# Fitting a nanobody to a DUF4440 protein

How does a binder cover a surface where oily and charged groups sit side by side? This site on a DUF4440 domain-containing protein from Chimaeribacter mixes aromatic and aliphatic side chains with arginine, glutamate and polar loops. Burying nonpolar surface is generally favorable, but polar groups stripped of water need new partners.

The target sequence: MQKELARRAERSVMDIHDTIQQIYTLPIDDAQNRVAELMSQFRPDFRMLTSQGSWLSYGQVKRFFKNSAGVQPGLRIEISQCETLAIEGSLVAIRYRETHHAKGAATQRVSVAMIDVSTQPARWRYLQERTFNT

The starting nanobody: QVQLQESGGGLVQAGGSLRLSCAGSGRLSRYAIVAWFRQAPGKEREFVSSIQSMNGYTVYRDSVKGRFTIARDNAANAVYLQMNSLKPEDTAVYYCAAFLSNEYEWYWGQGTQVTVSS

In silico complex, binder last:
């Protein structure tokens, strides 16, 4: 049971970043269609703390990705080092590393997310990121 | 926070050319993307073109491919949009924008009007 919840959370981390990569890399009209798919994976009360210390709401995340459709062709996002930290009911806390590869450069983030895995798709409640260079 | 200033807008006849410039208060090359967007009256703001700072990769909206060229001049700390073969449907306010992915924020200029008469 708990192994299944952890596996659902890790799959959600992979799936959401596949959708984000599509938003950045597909032709603009196709990328815009992926924004709705992305936002379906967040709870309406979702919020995140960015590496710069800013809080972002569901609506701010939506607006950011709507404006970002198709602007980074060739970007590849790699997820690694997933670690389940805690499980409480259907809520899973998971940490992971996120590497963005663009021609000639890479940046990295380490994140903690709280993901509600009671639904399909799973829905993210919280995200905190820290960005650093490699 | 970068402050962006567009210039080069104006009135031009169909088939004509304009070159838009975007200058920043700080180094534009520190932003992952510098882009041009446009907004016609009564319409949503739409993407036109972008250039990636690290590698010079460019993206164009399909309707402007072959007519518009985005370029960066690091020495001048500027990004340009060369617009050729202009059409009345290109009439809009053109905005320069800069993007930092780790802040999840686009920074916008004030806009410059481009009007293409038939």
């Amino acid at each position: 049971m708990q192994k299944e919840l952890a596996r659902r959370a890790e799959r959600s981390v992979m799936d959401i970043h596949d959708t984000i990569q599509q938003i950045y890399t597909l032709p603009i009209d196709d990328a815009q269609n992926r924004v709705a798919e992305l936002m379906s994976q967040f709870r309406p009360d979702f919020r995140m703390l960015t590496s710069q210390g800013s809080w972002l709401s569901y609506g701010q995340v939506k607006r950011f990705f709507k404006n970002s459709a198709g602007v980074q062709p060739g970007l590849r996002i790699e997820i690694s080092q997933c670690e389940t930290l805690a499980i409480e009911g259907s809520l899973v806390a998971i940490r992971y590393r996120e590497t963005h590869h663009a021609k000639g450069a890479a940046t990295q983030r380490v994140s903690v997310a709280m993901i509600d895995v009671s639904t399909q798709p799973a829905r993210w409640r919280y995200l905190q990121e820290r960005t650093f260079n490699t | 926070q970068v402050q962006l200033q567009e210039s080069g807008g104006g009135l031009v006849q169909a088939g004509g050319s304009l070159r838009l410039s975007c200058a920043g208060s700080g180094r534009l090359s520190r932003y992952a993307i510098v882009a041009w967007f446009r907004q016609a009256p009564g319409k949503e703001r739409e993407f036109v073109s972008s250039i990636q700072s690290m590698n010079g990769y460019t993206v164009y909206r399909d309707s402007v491919k072959g007519r518009f060229t985005i370029a960066r001049d690091n020495a001048a700390n500027a990004v340009y949009l060369q617009m050729n073969s202009l059409k009345p449907e290109d009439t809009a306010v053109y905005y320069c924008a800069a993007f930092l992915s780790n802040e999840y924020e686009w920074y916008w200029g004030q806009g410059t009007q481009v009007t293409v008469s038939s």

Every structure and outcome here comes from computation, not measurement. Numbering runs sequentially along each chain rather than following an antibody scheme. All mutations are in the binder, and the starting nanobody is the first running best.

## 1. N102Y

Does the N102Y variant bind more tightly or more loosely than the running best? Neither; it is predicted to bind about as well.

In CDR3, asparagine rests against target T131. Tyrosine keeps that contact and also reaches target R109, with no evident benefit, so N102 stays.

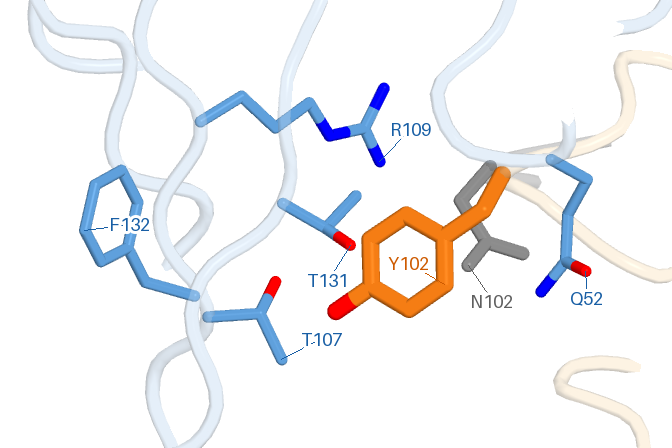
N102Y, with the old side chain in gray, the new one in orange, and target residues including R109 and T131 in blue. The close-ups each come from a single predicted structure, whose polar contacts are dashed; some don't hold up in repeat predictions, and the text doesn't count them.

## 2. A32P, Q52E, Y57R, E105L

If this variant were built, would it beat the running best? Most likely, yes; it is predicted to bind better and becomes the running best.

In CDR2, Q52E gives up a hydrogen bond to the target's P73 backbone, while Y57R preserves contact with that proline. Binder position 32 has no steady partner, position 105 still only grazes target F64, and binder S101 loses its hydrogen bond to target R109. These contacts do not explain the gain.

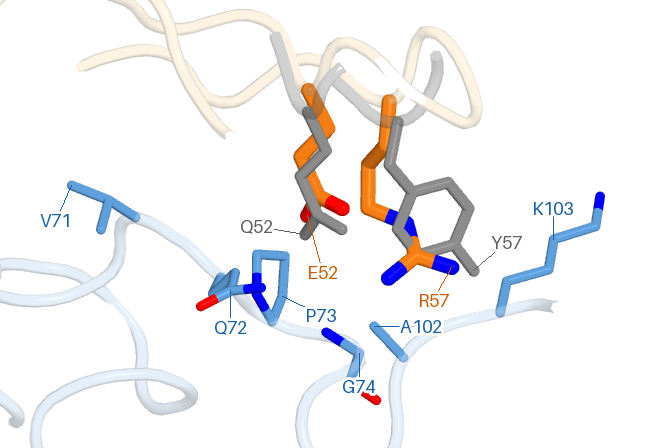
Q52E and Y57R with target Q72, P73 and K103.

## 3. F99L

Would F99L be expected to raise or lower binding relative to the running best? Raise it, most likely, so leucine is carried forward.

This CDR3 position keeps its contact with target F64 but lets go of target Y24. Binder S50 gains a hydrogen bond to the target's V71 backbone and binder E52 to target Q72, although the salt bridge from binder E44 to target K66 disappears. The smaller side chain may let CDR2 settle against the target loop.

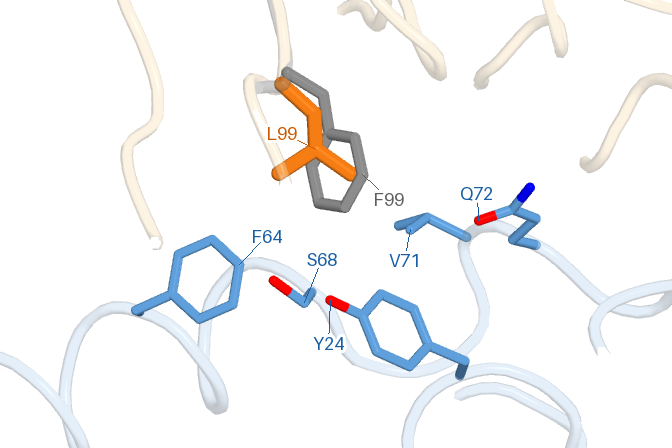
F99L with target Y24, F64 and Q72.

## 4. S50N, S101V, N102S, Y104A

Do these mutations tighten or loosen binding? They are predicted to loosen it greatly, and are dropped.

Binder Y104, in CDR3, lies against target M48, L56, F64 and F65 and hydrogen-bonds to target R109 and E129. Alanine reaches only F64. N102S also loses a hydrogen bond to target R109, whereas S50N keeps its backbone bond and S101V remains marginal. Losing the ring is a plausible cause, though it is not tested alone.

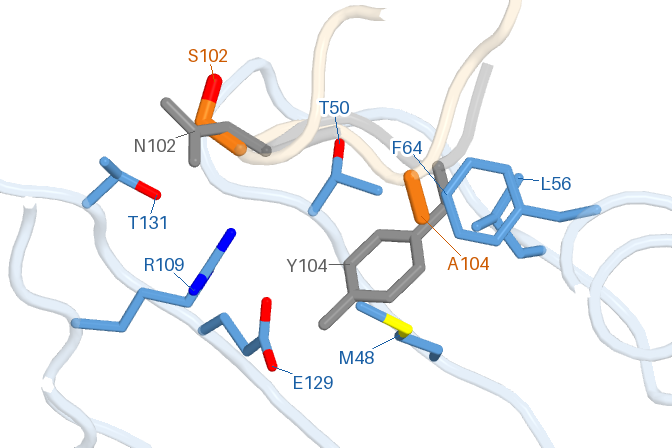
Y104A and N102S with target M48, F64, R109 and E129.

## 5. E52Y, E103T, Y104S

Would this combination outdo the running best? Probably not; it falls far short in the prediction.

E52Y bonds to the target's P73 backbone, and E103T takes over hydrogen bonding to target R109 and E129. Binder S104, however, contacts target T50 and Q52 instead of the hydrophobic patch. Supplying polar partners from a neighboring position apparently cannot make up for what is lost.

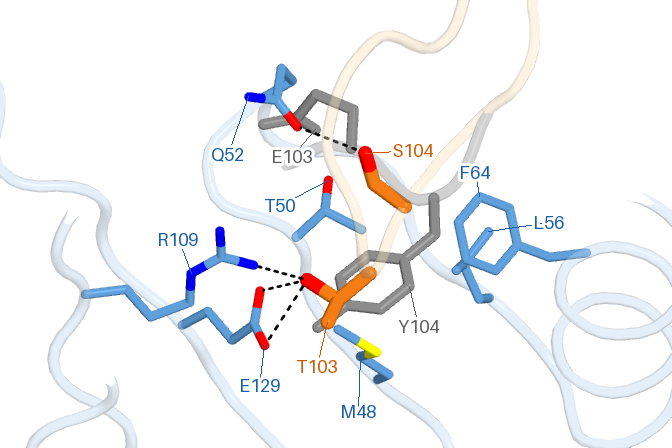
Y104S and E103T with target T50, Q52, R109 and E129.

## 6. N55Q, R57F, N102G, Y104R

Should we expect binding to rise or fall with this set? To fall, most likely, and by a lot.

Binder R104 forms salt bridges with target E98 and E129, but it loses target M48 and F65 and brings positive charge near target R109. N102G removes a hydrogen bond to that arginine, while binder Q55 and F57 lean on target K103. New salt bridges need not repay lost packing and possible repulsion.

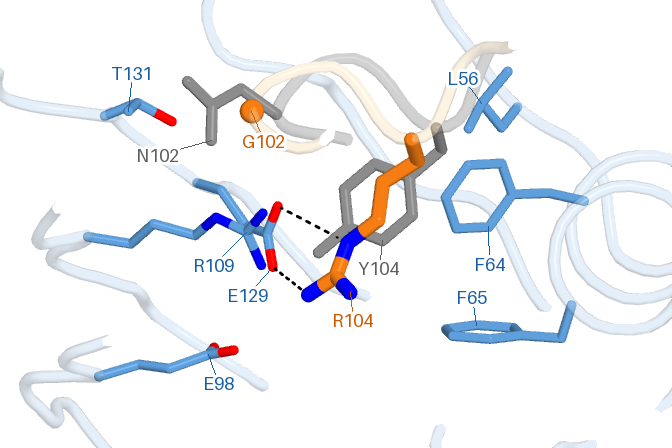
Y104R and N102G with target E98, R109 and E129.

## 7. M54S

Does M54S hold the target more tightly or more loosely? Neither; modelled binding is about the same, and the running best stands.

Methionine in CDR2 touches target A105, whereas serine only brushes target A102 and K103. The methionine contact therefore seems dispensable.

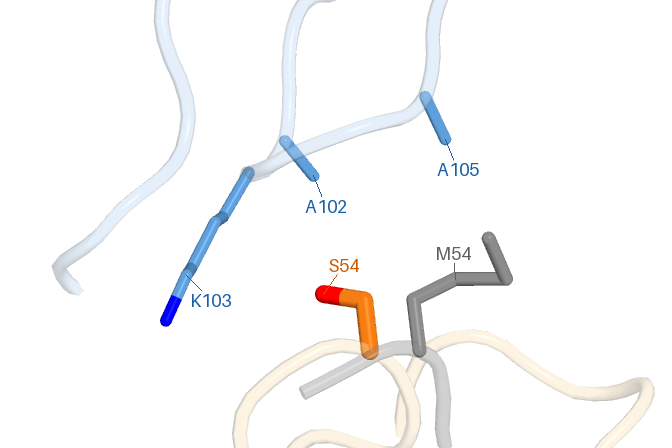
M54S with target A102, K103 and A105.

## 8. I33A, M54S, S101T

Once built, would this variant bind better than the running best? Yes, according to the prediction, and all three mutations are carried forward.

Where serine made only glancing contact, binder T101 sits against target Y24 and hydrogen-bonds to target Q72. I33A surrenders CDR1 packing on target V71 and Q72, but binder P32, S50 and E52 gain packing along that loop, even as the latter two lose their earlier hydrogen bonds. Since M54S alone is neutral, the gain plausibly involves I33A, S101T or both.

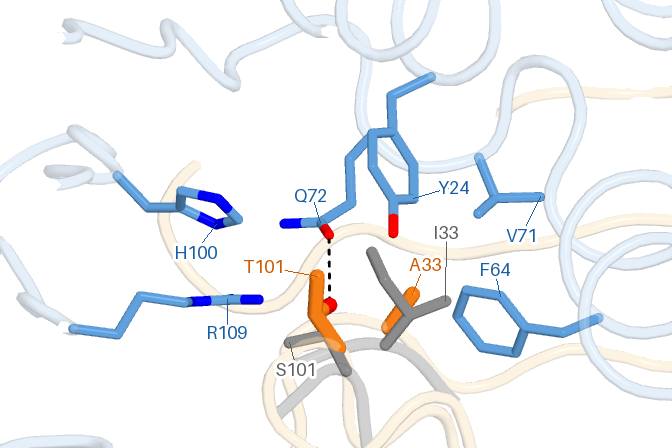
S101T and I33A with target Y24, V71 and Q72.

## 9. E52D, Y104A, L105W

Would these mutations raise or lower expected binding? Lower it, most likely by a wide margin.

Binder A104 again retains only target F64. Binder W105 reaches target L56, but this neighboring ring does not appear to replace the tyrosine. The shorter binder D52 also loses the hydrogen bond that glutamate now makes to the target's G74 backbone.

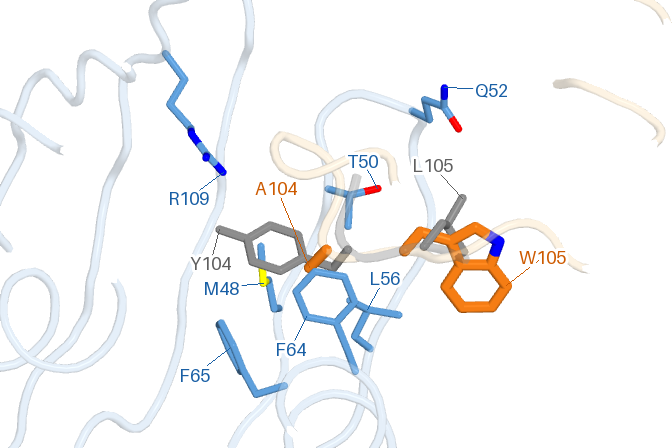
Y104A and L105W with target M48, L56 and F64.

## 10. S50Y, N55S, Y104F

Is this variant a tighter or a looser binder than the running best? Much looser, the prediction says.

Binder F104 preserves tyrosine's packing but, lacking the hydroxyl, cannot hydrogen-bond to target R109 and E129. That suggests the hydroxyl matters. Yet S50Y also adds bulk against target V71, and binder E52 and T101 lose contacts, so the cause may be shared. Binder position 55 stays peripheral.

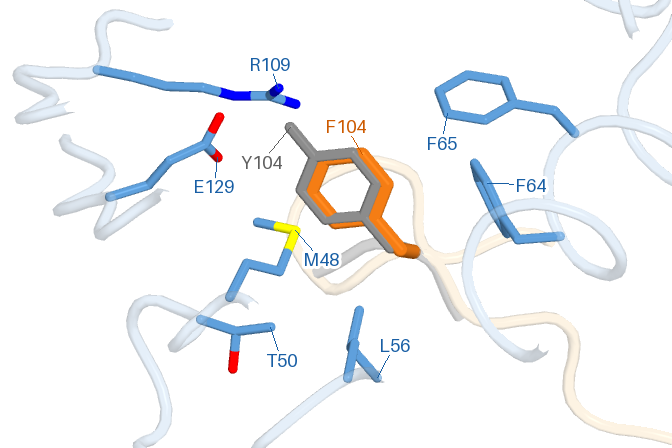
Y104F with target F64, F65, R109 and E129.

## 11. P32A, E103L, Y104R

Could this trio beat the running best? Probably not; its computed binding falls short.

Binder R104 again pairs with target E98 and E129 beside the like-charged R109, keeping only F64 from the hydrophobic patch. E103L forfeits hydrogen bonds to target T50 and the target's Q52 backbone, and P32A loosens contact with target Q72. New bonds from the CDR3 backbone to target R109 may soften the loss.

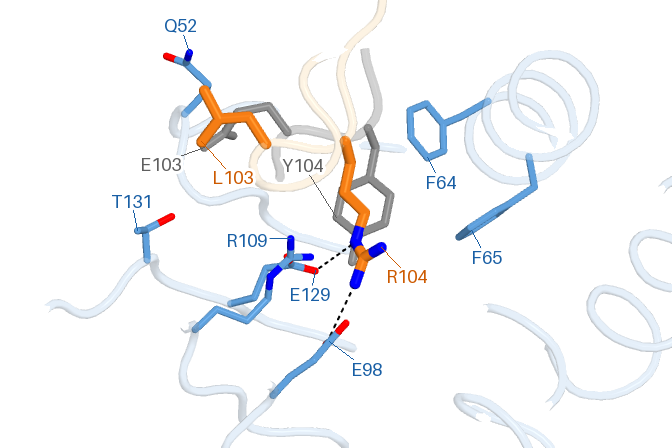
Y104R and E103L with target Q52, E98, R109 and E129.

## 12. E52Q

Is E52Q expected to raise or lower binding? Neither; it likely leaves binding unchanged, so glutamate stays.

Restoring the original glutamine keeps the packing against target Q72 and P73 and shifts the hydrogen bond from the target's G74 backbone to that of P73. Negative charge seems unnecessary here.

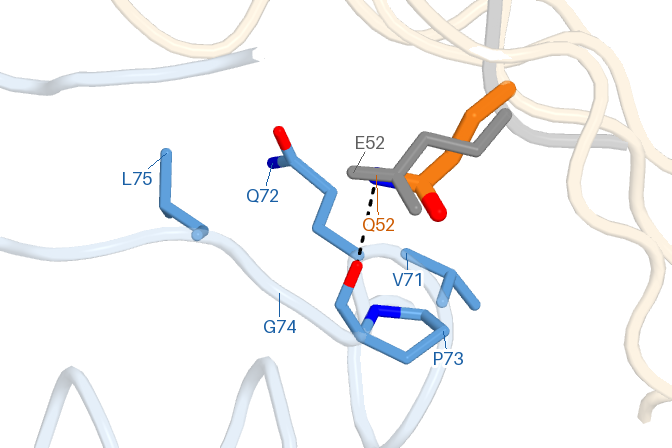
E52Q with target Q72, P73 and G74.

## 13. E52R

Does reversing the charge with E52R tighten or loosen binding? Neither, by prediction, and the running best is unchanged.

Arginine bonds to the target's P73 backbone and extends to target L75, while binder P32 slips off target Q72. With acidic, neutral and basic residues faring alike, this position appears tolerant of long polar side chains.

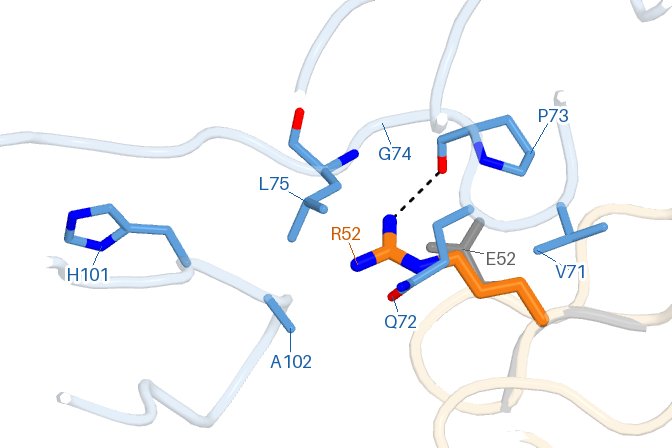
E52R with target Q72, P73 and L75.

## 14. P32I, S54L, Y104L, Y107L

Would a nanobody carrying these mutations surpass the running best? Probably not; it is predicted to bind less well.

Binder L104 covers target M48, L56, F64 and F65 but offers no hydrogen bonds to target R109 or E129. P32I still meets target Q72, and binder positions 54 and 107 make little or no contact. Hydrophobic coverage alone seems insufficient, although lost contacts from binder S50 and E52 may contribute.

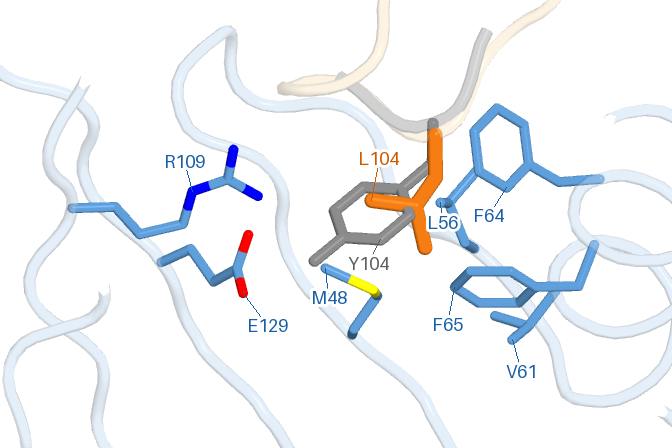
Y104L with target M48, L56, F64 and F65.

## 15. L99R, T101P, Y104R, L105M

Which way should these mutations move binding? Sharply down, according to the prediction.

Binder R99 picks up target Y24 and a hydrogen bond to target Q72, contacts that T101P abandons. Binder M105 only skims target F64. Binder R104 repeats its trade of hydrophobic contact for salt bridges near target R109, and proline may additionally constrain CDR3.

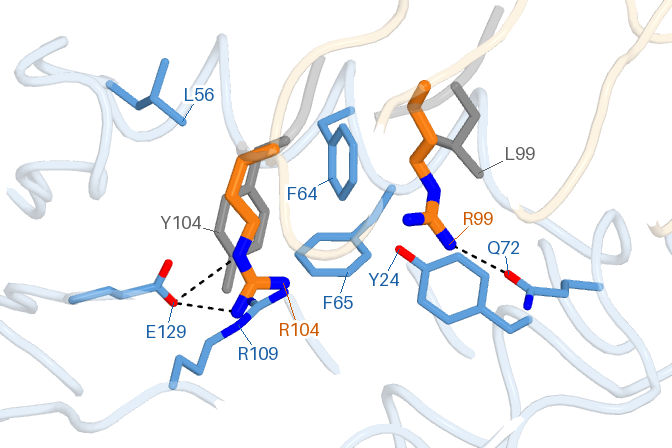
Y104R and L99R with target Y24, Q72, R109 and E129.

## What this target wants

The overall best design comes from round 8 and carries A32P, I33A, Q52E, M54S, Y57R, F99L, S101T and E105L. It is predicted to bind far better than the start, with a confidently modelled interface.

Its sequence: QVQLQESGGGLVQAGGSLRLSCAGSGRLSRYPAVAWFRQAPGKEREFVSSIESSNGRTVYRDSVKGRFTIARDNAANAVYLQMNSLKPEDTAVYYCAALLTNEYLWYWGQGTQVTVSS

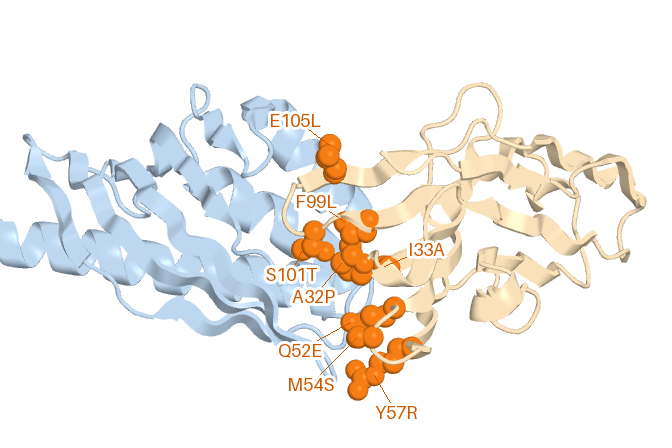
The final complex, with the target pale blue, the binder pale orange and side chains that differ from the start as orange spheres.

Above all, the predictions favor tyrosine at binder position 104, where its ring covers a hydrophobic patch and its hydroxyl partners target R109 and E129. Every variant replacing it fares worse, though each carries other mutations too.

Around it, the favored design has polar N102 and E103 bonding to target R109 and T50, respectively. Binder W106 lies across target F64, N67, S68 and V71, supported by framework F37, F47 and W108; these aromatics are never varied.

The predictions prefer leucine to phenylalanine at binder position 99, and favor threonine at 101 together with alanine at 33. Binder position 52 accepts long polar residues of any charge, and 54 accepts methionine or serine. They argue against shrinking the binder's Y104, removing its hydroxyl, or replacing it with a positive charge beside target R109.